The starting design was an antibody Fv directed at phosphoglycerate mutase from Clostridium, or possibly one domain of it.

Target: MNVGLIRHFKVDYRKSFFMTSKEFKNWEENYNISGVIRKDVELMGINWDKCYSSTLIRAITTAQHVYNDDIIQNDLIRETIIDPIFKSNLKLPYWFWAISGRIAWYFNHKSQQENKIITKEKAEKFVDLLLNEARKEGTENILIFTHGFFMYSLQKELKKRSFTGKLIYSPKNGILYLYKK

Starting design: VH: EVQLQESGPSLVKPSQTLSLTCSVTGDSVTSNYWSWIRKFPGNKLEYMGYIKSNGKARYHPSLKSRISITRDTSKNQHYLQLSSVTTEDTATYYCANINLGYWGEGTLVTVSA VL: DIVLTQSPATLSVTPGDSVSLSCRASQSIYDLVHWYQQKSHESPRLLIKYASELMSGIPSRFSGSGSGTDFTLSINSVETEDFGMYFCQQHLKPLRTFGGGTKLEIK

The predicted pose of the binder on its target:
Amino acid sequence: MNVGLIRHFKVDYRKSFFMTSKEFKNWEENYNISGVIRKDVELMGINWDKCYSSTLIRAITTAQHVYNDDIIQNDLIRETIIDPIFKSNLKLPYWFWAISGRIAWYFNHKSQQENKIITKEKAEKFVDLLLNEARKEGTENILIFTHGFFMYSLQKELKKRSFTGKLIYSPKNGILYLYKK
Amino acid sequence: EVQLQESGPSLVKPSQTLSLTCSVTGDSVTSNYWSWIRKFPGNKLEYMGYIKSNGKARYHPSLKSRISITRDTSKNQHYLQLSSVTTEDTATYYCANINLGYWGEGTLVTVSA
Amino acid sequence: DIVLTQSPATLSVTPGDSVSLSCRASQSIYDLVHWYQQKSHESPRLLIKYASELMSGIPSRFSGSGSGTDFTLSINSVETEDFGMYFCQQHLKPLRTFGGGTKLEIK
């Protein structure tokens, strides 16, 4: 059984280097409606029987470029939500908000509506769904379009379920990462 | 480079089965999705269906009871069969890989008594 | 099913005129629309992918715009070789659908 993970293509959106907490929260809205920069994707010559995609536009439009059959959308594999760690009118670097938010995520800080525990549960539920549907249908090769940060939690869950593959914490856009069982 | 060529009869009688062949060169029928599209005399295009790389086909709902798309991997060909044709099936038929923008030259099929 | 409505059905123009062709989708298809040109006795030719991406070898007088449900193909200064049929095609559902087409003809 092969599970292929692909991070959506780069989004065609320029963000400011410096942001207030409100501006950081709002960049997601513009990011979510922006188009993607399409490129060729290597699929390793595998006949992919089934395809799942995050419900975010950037993943859907990536999947539609790469996969030419039905794409099953699922909210569980959306990008892990990120919130600013505090409210402030100070303009701080984008990376400050991003890194501090993910540190807060790791420690289950109350600033984050989605924390490490919730993200783990999403990955567990999705892999349960994936494996149950694959058993019912006899599918062998499943392609999944998701996001850079969430992909790590999904990789960990697949490895816990006896899939072999490398843990990639900074996956490249539009690159196939293969997990085999 | 990928090239597509349709072949088959240009005239078919009503109630018969229309059978067309698409010969593919420059790629394998197993490595891509291959489709059939037709253009009616009024310049309307209809996507009839496609065959996936795994050999399974999908069809336009309006044709599902009459259409079959199959392939022969040894000949690198895929096929269209449309049963119980009527004069409304008169059209130019194209084989294509629409996702890569490759189209055959098309073949006019007239359904007439 | 995604219905694409093209307007106008026919455009009669003189070479040198600039024109806009409309394609409207029955639901949001994001930027997942392609535009084709088909001249008499020829196969369809892909002009524009994903609403606005001009294909290699297509003259720069062609351009595309739009997202969601409303899309436009524009031709600046129509040339005699541009006359023919123009179709939009949705790329969201695997069973593709085409618009009814716009015929661009000489006045």
């Amino acid at each position: 059984m092969n599970v292929g993970l692909i991070r959506h293509f780069k989004v065609d959106y320029r963000k400011s280097f410096f942001m207030t907490s409100k501006e950081f929260k709002n960049w997601e809205e513009n990011y979510n409606i922006s188009g993607v920069i399409r490129k060729d994707v290597e699929l390793m010559g595998i006949n992919w029987d089934k395809c799942y995609s995050s419900t975010l536009i950037r993943a859907i439009t990536t999947a539609q470029h790469v996969y030419n059959d039905d794409i099953i959308q699922n909210d569980l594999i959306r990008e892990t939500i990120i919130d600013p760690i505090f409210k402030s009118n100070l303009k701080l670097p984008y990376w400050f908000w991003a890194i501090s938010g993910r540190i807060a995520w790791y420690f289950n800080h109350k600033s984050q509506q989605e924390n490490k525990i919730i993200t783990k549960e999403k990955a567990e539920k999705f892999v349960d769904l994936l494996l149950n549907e694959a058993r019912k249908e006899g599918t062998e090769n499943i392609l999944i379009f998701t996001h850079g940060f969430f992909m790590y939690s999904l990789q960990k869950e697949l490895k816990k379920r006896s899939f072999t593959g490398k843990l990639i914490y900074s996956p490249k856009n539009g690159i196939l990462y293969l997990y085999k069982k | 480079e990928v090239q597509l060529q349709e072949s088959g009869p240009s005239l078919v009688k009503p109630s018969q089965t229309l059978s067309l062949t698409c010969s593919v060169t420059g790629d394998s029928v197993t490595s891509n999705y291959w489709s059939w599209i037709r253009k009616f005399p009024g310049n309307k295009l209809e996507y009839m269906g496609y065959i996936k790389s795994n050999g399974k086909a999908r069809y336009h709902p309006s044709l599902k009871s009459r259409i079959s798309i199959t392939r022969d991997t040894s000949k690198n060909q895929h096929y269209l069969q449309l049963s119980s044709v009527t004069t409304e099936d008169t059209a130019t038929y194209y084989c294509a890989n629409i996702n890569l923008g490759y189209w055959g030259e098309g073949t006019l099929v007239t359904v007439s008594a | 099913d995604i219905v694409l409505t093209q307007s106008p059905a026919t455009l009669s123009v003189t070479p040198g005129d600039s024109v806009s062709l409309s394609c409207r989708a029955s639901q949001s298809i994001y930027d997942l629309v392609h535009w084709y040109q088909q001249k008499s006795h020829e196969s369809p030719r892909l002009l524009i992918k994903y609403a606005s991406e001009l294909m290699s070898g297509i003259p720069s007088r062609f351009s595309g715009s739009g997202s969601g449900t409303d899309f436009t193909l524009s031709i600046n200064s129509v040339e005699t070789e541009d006359f023919g049929m123009y179709f939009c095609q949705q790329h969201l559902k695997p069973l593709r659908t085409f618009g009814g087409g716009t015929k661009l003809e000489i006045k």

The light chain lay against helical target residues Ile57, Ile60, Thr61, Gln64 and His65 and reached Arg38 in a loop. The heavy chain met the target's loop residues Asn47, Asn68, Asp69 and Asp70. Numbering is sequential along each chain. All structures and binding effects described here were computed, and none was measured in a laboratory. Each step was compared with the baseline, the best design up to that point.

## Step 1: heavy-chain 33

Heavy-chain Tyr33Ala removed a ring that rested against target Asn68 and Asp69. Predicted affinity fell sharply. The complex could no longer be modelled reliably, probably because a methyl group could not fill the space left against this loop.

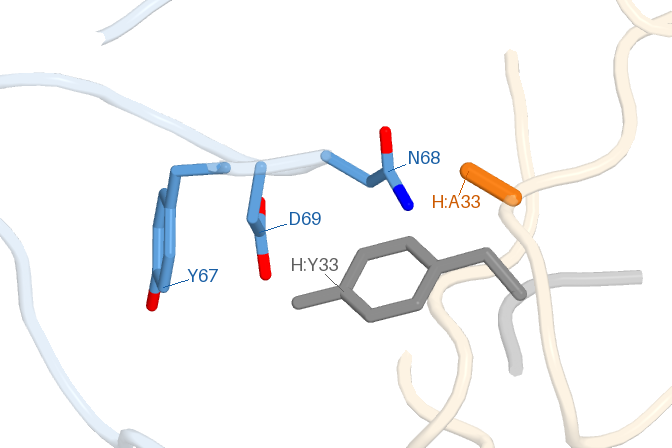
Heavy-chain Tyr33Ala beside target Tyr67, Asn68 and Asp69, with the old side chain gray, the new one orange and target residues blue. Here and below, any dashes link polar atoms that lie close in one sampled model; the text counts only contacts that most of the models share.

## Step 2: heavy-chain 99, light-chain 32 and 50

This step combined heavy-chain Asn99Thr with light-chain Leu32Ser and Tyr50Glu. The asparagine had hydrogen-bonded to target Asn68, the leucine had touched Thr61 and Gln64, and the tyrosine had lain against Arg38 and His65, hydrogen-bonding to the latter. The result was a large predicted loss, with no dependable placement. Reduced packing along the helix was a plausible cause, but no swap could be singled out.

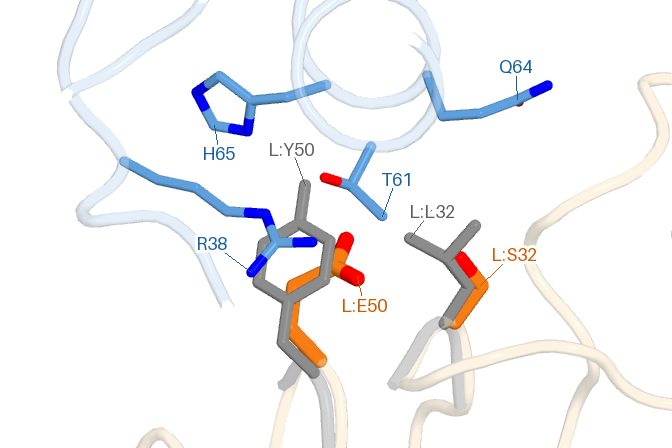
Light-chain Tyr50Glu and Leu32Ser, laid onto the earlier pose, with target Arg38, Thr61, Gln64 and His65.

## Step 3: heavy-chain 30 and 54, light-chain 30

Heavy-chain Thr30Val and Asn54Ala changed residues that grazed target Asn47 and Asp49, respectively, while light-chain Tyr30Phe altered a ring covering target Ile57, Ile60 and Thr61. Computed binding went down steeply, and the binding geometry became uncertain. Each swap removed a polar group, but the contacts did not reveal which mattered.

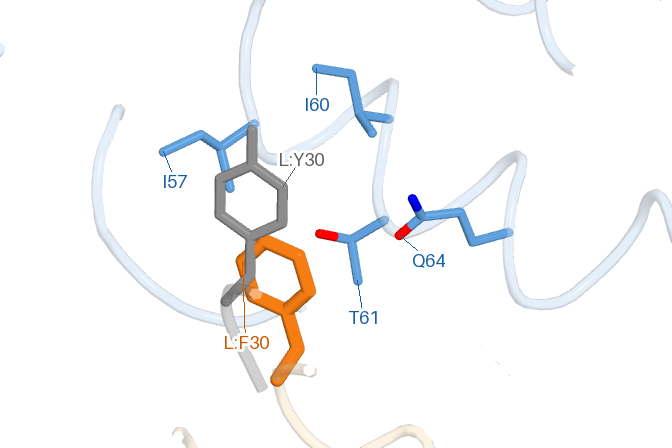
Light-chain Tyr30Phe with target Ile57, Ile60, Thr61 and Gln64.

## Step 4: light-chain 91

Light-chain His91Asn replaced a hydrogen-bond partner of the target's Gln64 backbone. The variant was a much poorer predicted binder. The asparagine only brushed Gln64, and heavy-chain Asn99 lost its packing against target Asn68. In this setting, the shorter side chain apparently could not maintain the histidine's bond.

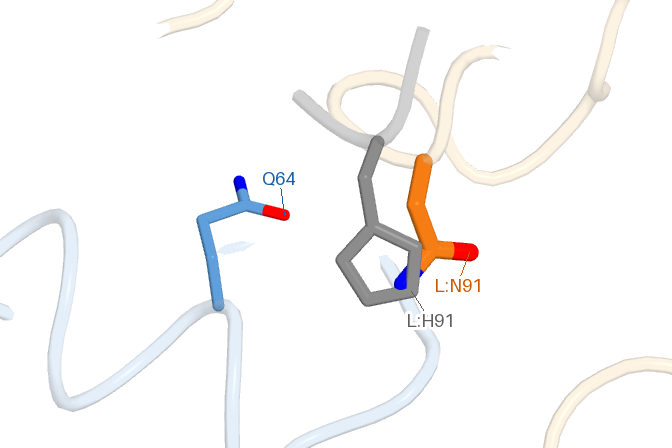
Light-chain His91Asn with target Gln64.

## Step 5: heavy-chain 33

Heavy-chain Tyr33Arg put a positive charge in place of the ring against target Asn68 and Asp69. Predicted affinity was far lower, and no trustworthy complex emerged. Together with the alanine result, this suggested that the site needed a flat ring, for which a charge near Asp69 was no substitute.

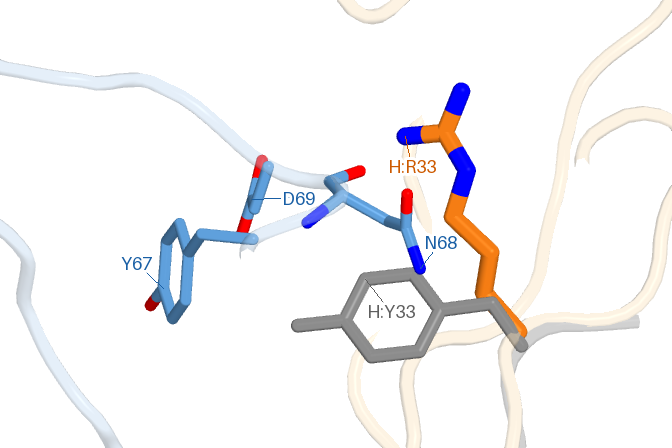
Heavy-chain Tyr33Arg, laid onto the earlier pose, with target Tyr67, Asn68 and Asp69.

## Step 6: heavy-chain 53, light-chain 50 and 92

The swaps were heavy-chain Ser53Arg and light-chain Tyr50Lys and Leu92Ala. The serine had hydrogen-bonded to target Asn47, the tyrosine had engaged Arg38 and His65, and the leucine had met Gln64 through packing and a backbone hydrogen bond. A large predicted loss followed, leaving the Fv's position unresolved. Lysine near target Arg38 may have been repelled, although the other swaps could equally have contributed.

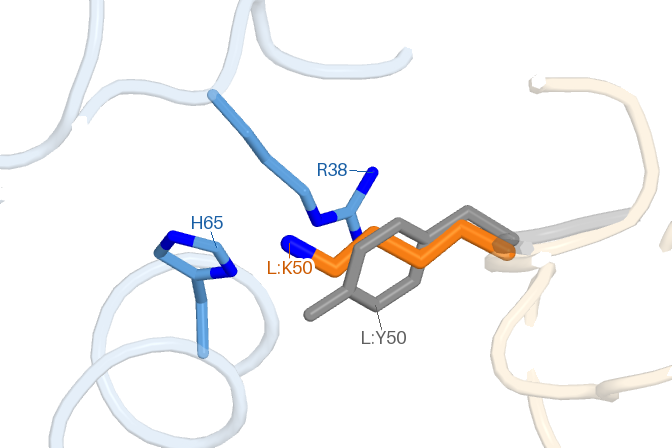
Light-chain Tyr50Lys, laid onto the earlier pose, with target Arg38 and His65.

## Step 7: heavy-chain 58

Heavy-chain Arg58Lys changed a residue that formed salt bridges with target Asp69 and Asp70. Predicted affinity was essentially unchanged, and the baseline kept arginine. Lysine made both bridges, suggesting that either long, positive side chain suited this acidic pair.

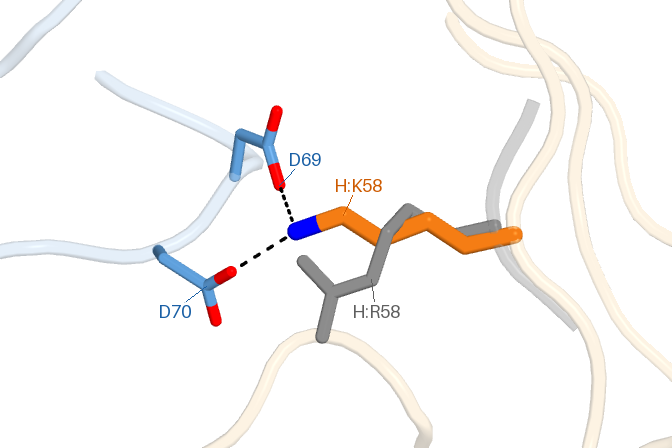
Heavy-chain Arg58Lys with target Asp69 and Asp70.

## Step 8: heavy-chain 58, light-chain 30 and 91

Heavy-chain Arg58His accompanied light-chain Tyr30Asp and His91Asp. The old residues had, respectively, bridged target Asp69 and Asp70, covered Ile57, Ile60 and Thr61, and bonded to the Gln64 backbone. Computed binding dropped greatly, and no arrangement was credible. Histidine is mostly neutral and aspartate suits isoleucines poorly, so several penalties may have combined.

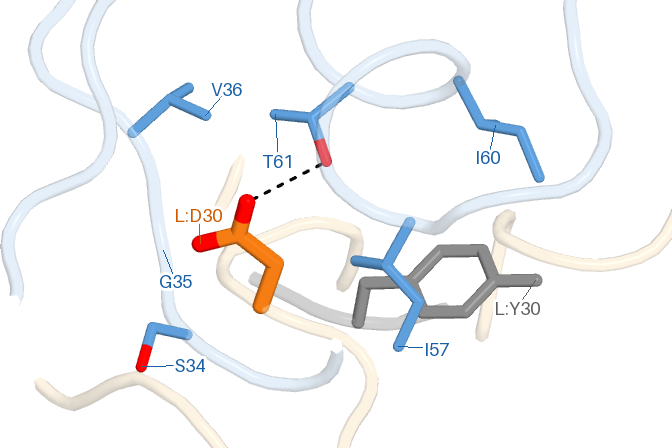
Light-chain Tyr30Asp with target Ser34, Gly35, Val36, Ile57, Ile60 and Thr61.

## Step 9: heavy-chain 99

Heavy-chain Asn99Lys lengthened a side chain that touched and hydrogen-bonded to target Asn68. Predicted affinity rose, and this variant became the baseline. Lysine kept both interactions, packed against target His65 and hydrogen-bonded to its backbone. The extra reach likely let the amine engage a carbonyl at the end of the helix.

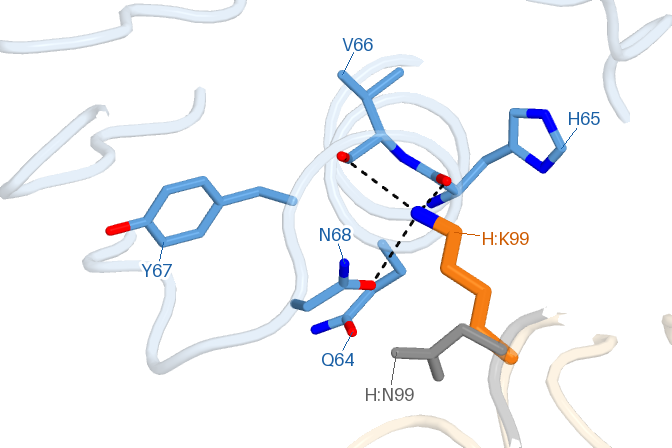
Heavy-chain Asn99Lys with target Gln64, His65, Val66, Tyr67 and Asn68.

## Step 10: light-chain 32

Light-chain Leu32Phe enlarged a residue seated against target Thr61 and Gln64. The variant was a far poorer predicted binder and could not be placed with confidence. The rigid ring may have been too bulky for this spot on the helix.

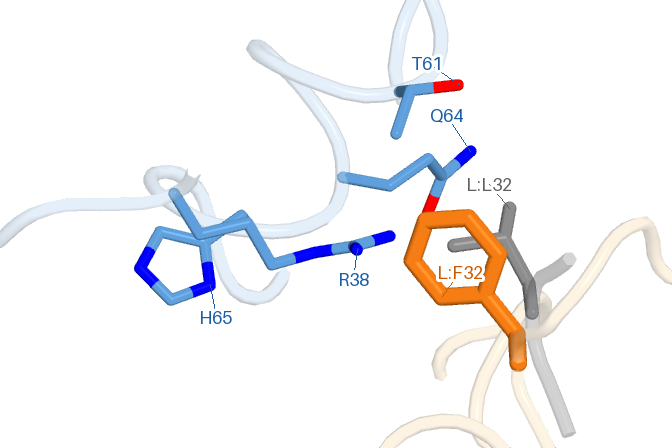
Light-chain Leu32Phe with target Arg38, Thr61, Gln64 and His65.

## Step 11: light-chain 91

Light-chain His91Asn was tried again, now in a baseline carrying heavy-chain Lys99, where the histidine only grazed target Gln64. This gave a predicted gain and was carried forward. Asn91 hydrogen-bonded to Gln64 through its own backbone, while light-chain Leu92 lost its bond and packing there. The reversal from step 4 suggested that Lys99 had shifted the local fit, leaving the histidine with little to contribute.

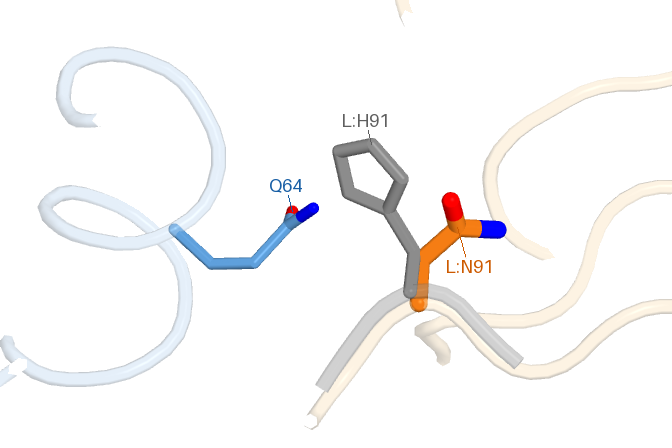
Light-chain His91Asn with target Gln64.

## Step 12: heavy-chain 29, 54 and 58

Heavy-chain Val29Ile, Asn54Asp and Arg58Lys were made together. The valine had no stable target contact, the asparagine skimmed target Asn47, and the arginine bridged Asp69 and Asp70. Computed binding stayed about level, so the baseline stood. Ile29 and Asp54 made no lasting contact, while Lys58 kept both bridges and packed against Asp69. Heavy-chain Lys99 lost its packing on target His65 and a bond to the Gln64 backbone, so small effects may have cancelled.

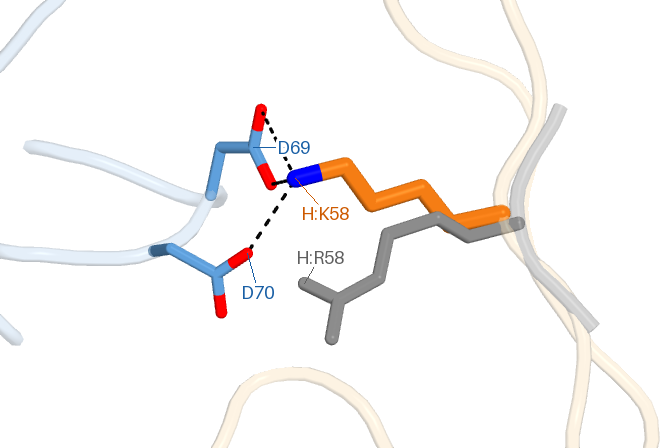
Heavy-chain Arg58Lys with target Asp69 and Asp70.

## Step 13: light-chain 31

Light-chain Asp31Thr neutralized the salt-bridge partner of target Arg38. Predicted affinity fell steeply, and the model settled on no reliable complex. The charge pair had probably helped to anchor this edge of the interface.

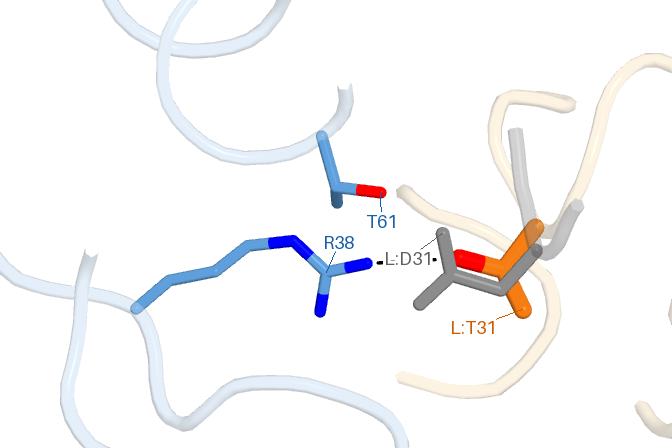
Light-chain Asp31Thr with target Arg38 and Thr61.

## Step 14: heavy-chain 53, 58 and 101

This step combined heavy-chain Ser53Thr, Arg58Lys and Gly101Lys. In the baseline, the serine made only slight contact with target Asn47, the arginine bridged Asp69 and Asp70, and the glycine had no stable contact. Predicted affinity was higher, and all three swaps were retained.

Thr53 hydrogen-bonded to Asn47, Lys58 kept both bridges and packed against Asp69, and Lys101 did not steadily touch the target. Heavy-chain Ile98 gained packing on target Asn68, while Lys99 lost it on His65. Arg58Lys alone had been neutral earlier, so a better-placed hydroxyl or a reshaped CDR-H3 may have helped, but neither was isolated.

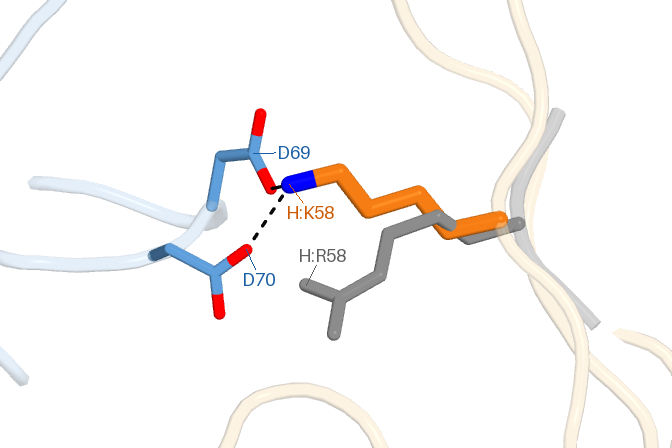
Heavy-chain Arg58Lys with target Asp69 and Asp70.

## Step 15: light-chain 31

Light-chain Asp31Ser replaced the acid paired with target Arg38. Computed binding went down, and the swap was discarded. Serine only brushed target Arg38 and Thr61, and light-chain Tyr30 lost contact with Thr61. Light-chain Glu53 formed a bridge to Arg38 but apparently did not fully compensate. As with threonine, the missing charge was the likely cause.

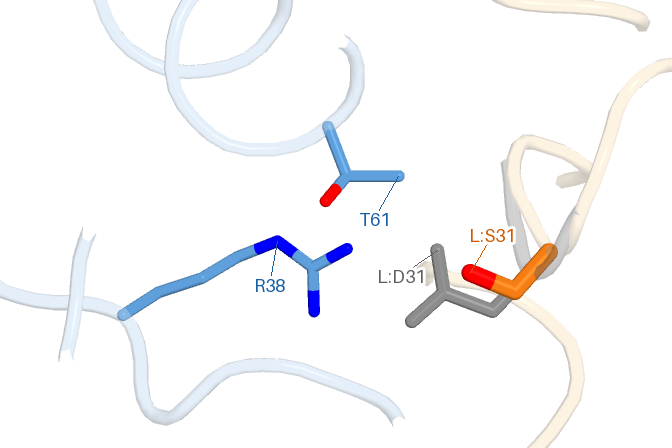
Light-chain Asp31Ser with target Arg38 and Thr61.

## The final design and the target's preferences

The best design came from step 14 and carried heavy-chain Ser53Thr, Arg58Lys, Asn99Lys and Gly101Lys with light-chain His91Asn. Its predicted affinity was far higher than at the start, and its interface was modelled with confidence.

Final design: VH: EVQLQESGPSLVKPSQTLSLTCSVTGDSVTSNYWSWIRKFPGNKLEYMGYIKTNGKAKYHPSLKSRISITRDTSKNQHYLQLSSVTTEDTATYYCANIKLKYWGEGTLVTVSA VL: DIVLTQSPATLSVTPGDSVSLSCRASQSIYDLVHWYQQKSHESPRLLIKYASELMSGIPSRFSGSGSGTDFTLSINSVETEDFGMYFCQQNLKPLRTFGGGTKLEIK

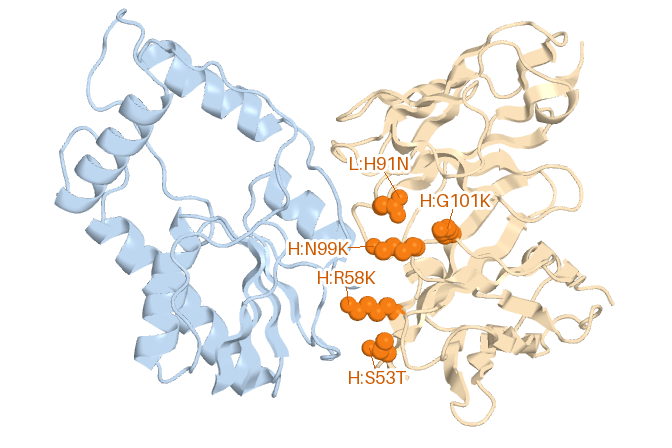
The final complex, with the target pale blue, the binder pale orange and side chains that differ from the start as orange spheres.

At the target's Asn68–Asp70 loop, the predictions favored tyrosine at heavy-chain 33, arginine or lysine at 58, and lysine at 99, which also reached the His65 backbone. Heavy-chain Tyr50 and Lys52 and light-chain Pro94 contacted this loop too but were never varied. A small hydroxyl side chain at heavy-chain 53 appeared to suit target Asn47.

Along the helix, the predictions favored leucine at light-chain 32 and aspartate at 31, opposite target Arg38. Light-chain Tyr30 and Tyr50 seemed worth keeping, although they were changed only alongside other residues. Asparagine at light-chain 91, by target Gln64, was favored only once heavy-chain Lys99 was present. The clearest predicted losses to avoid came from removing the ring at heavy-chain 33, enlarging light-chain 32 to phenylalanine and neutralizing light-chain 31.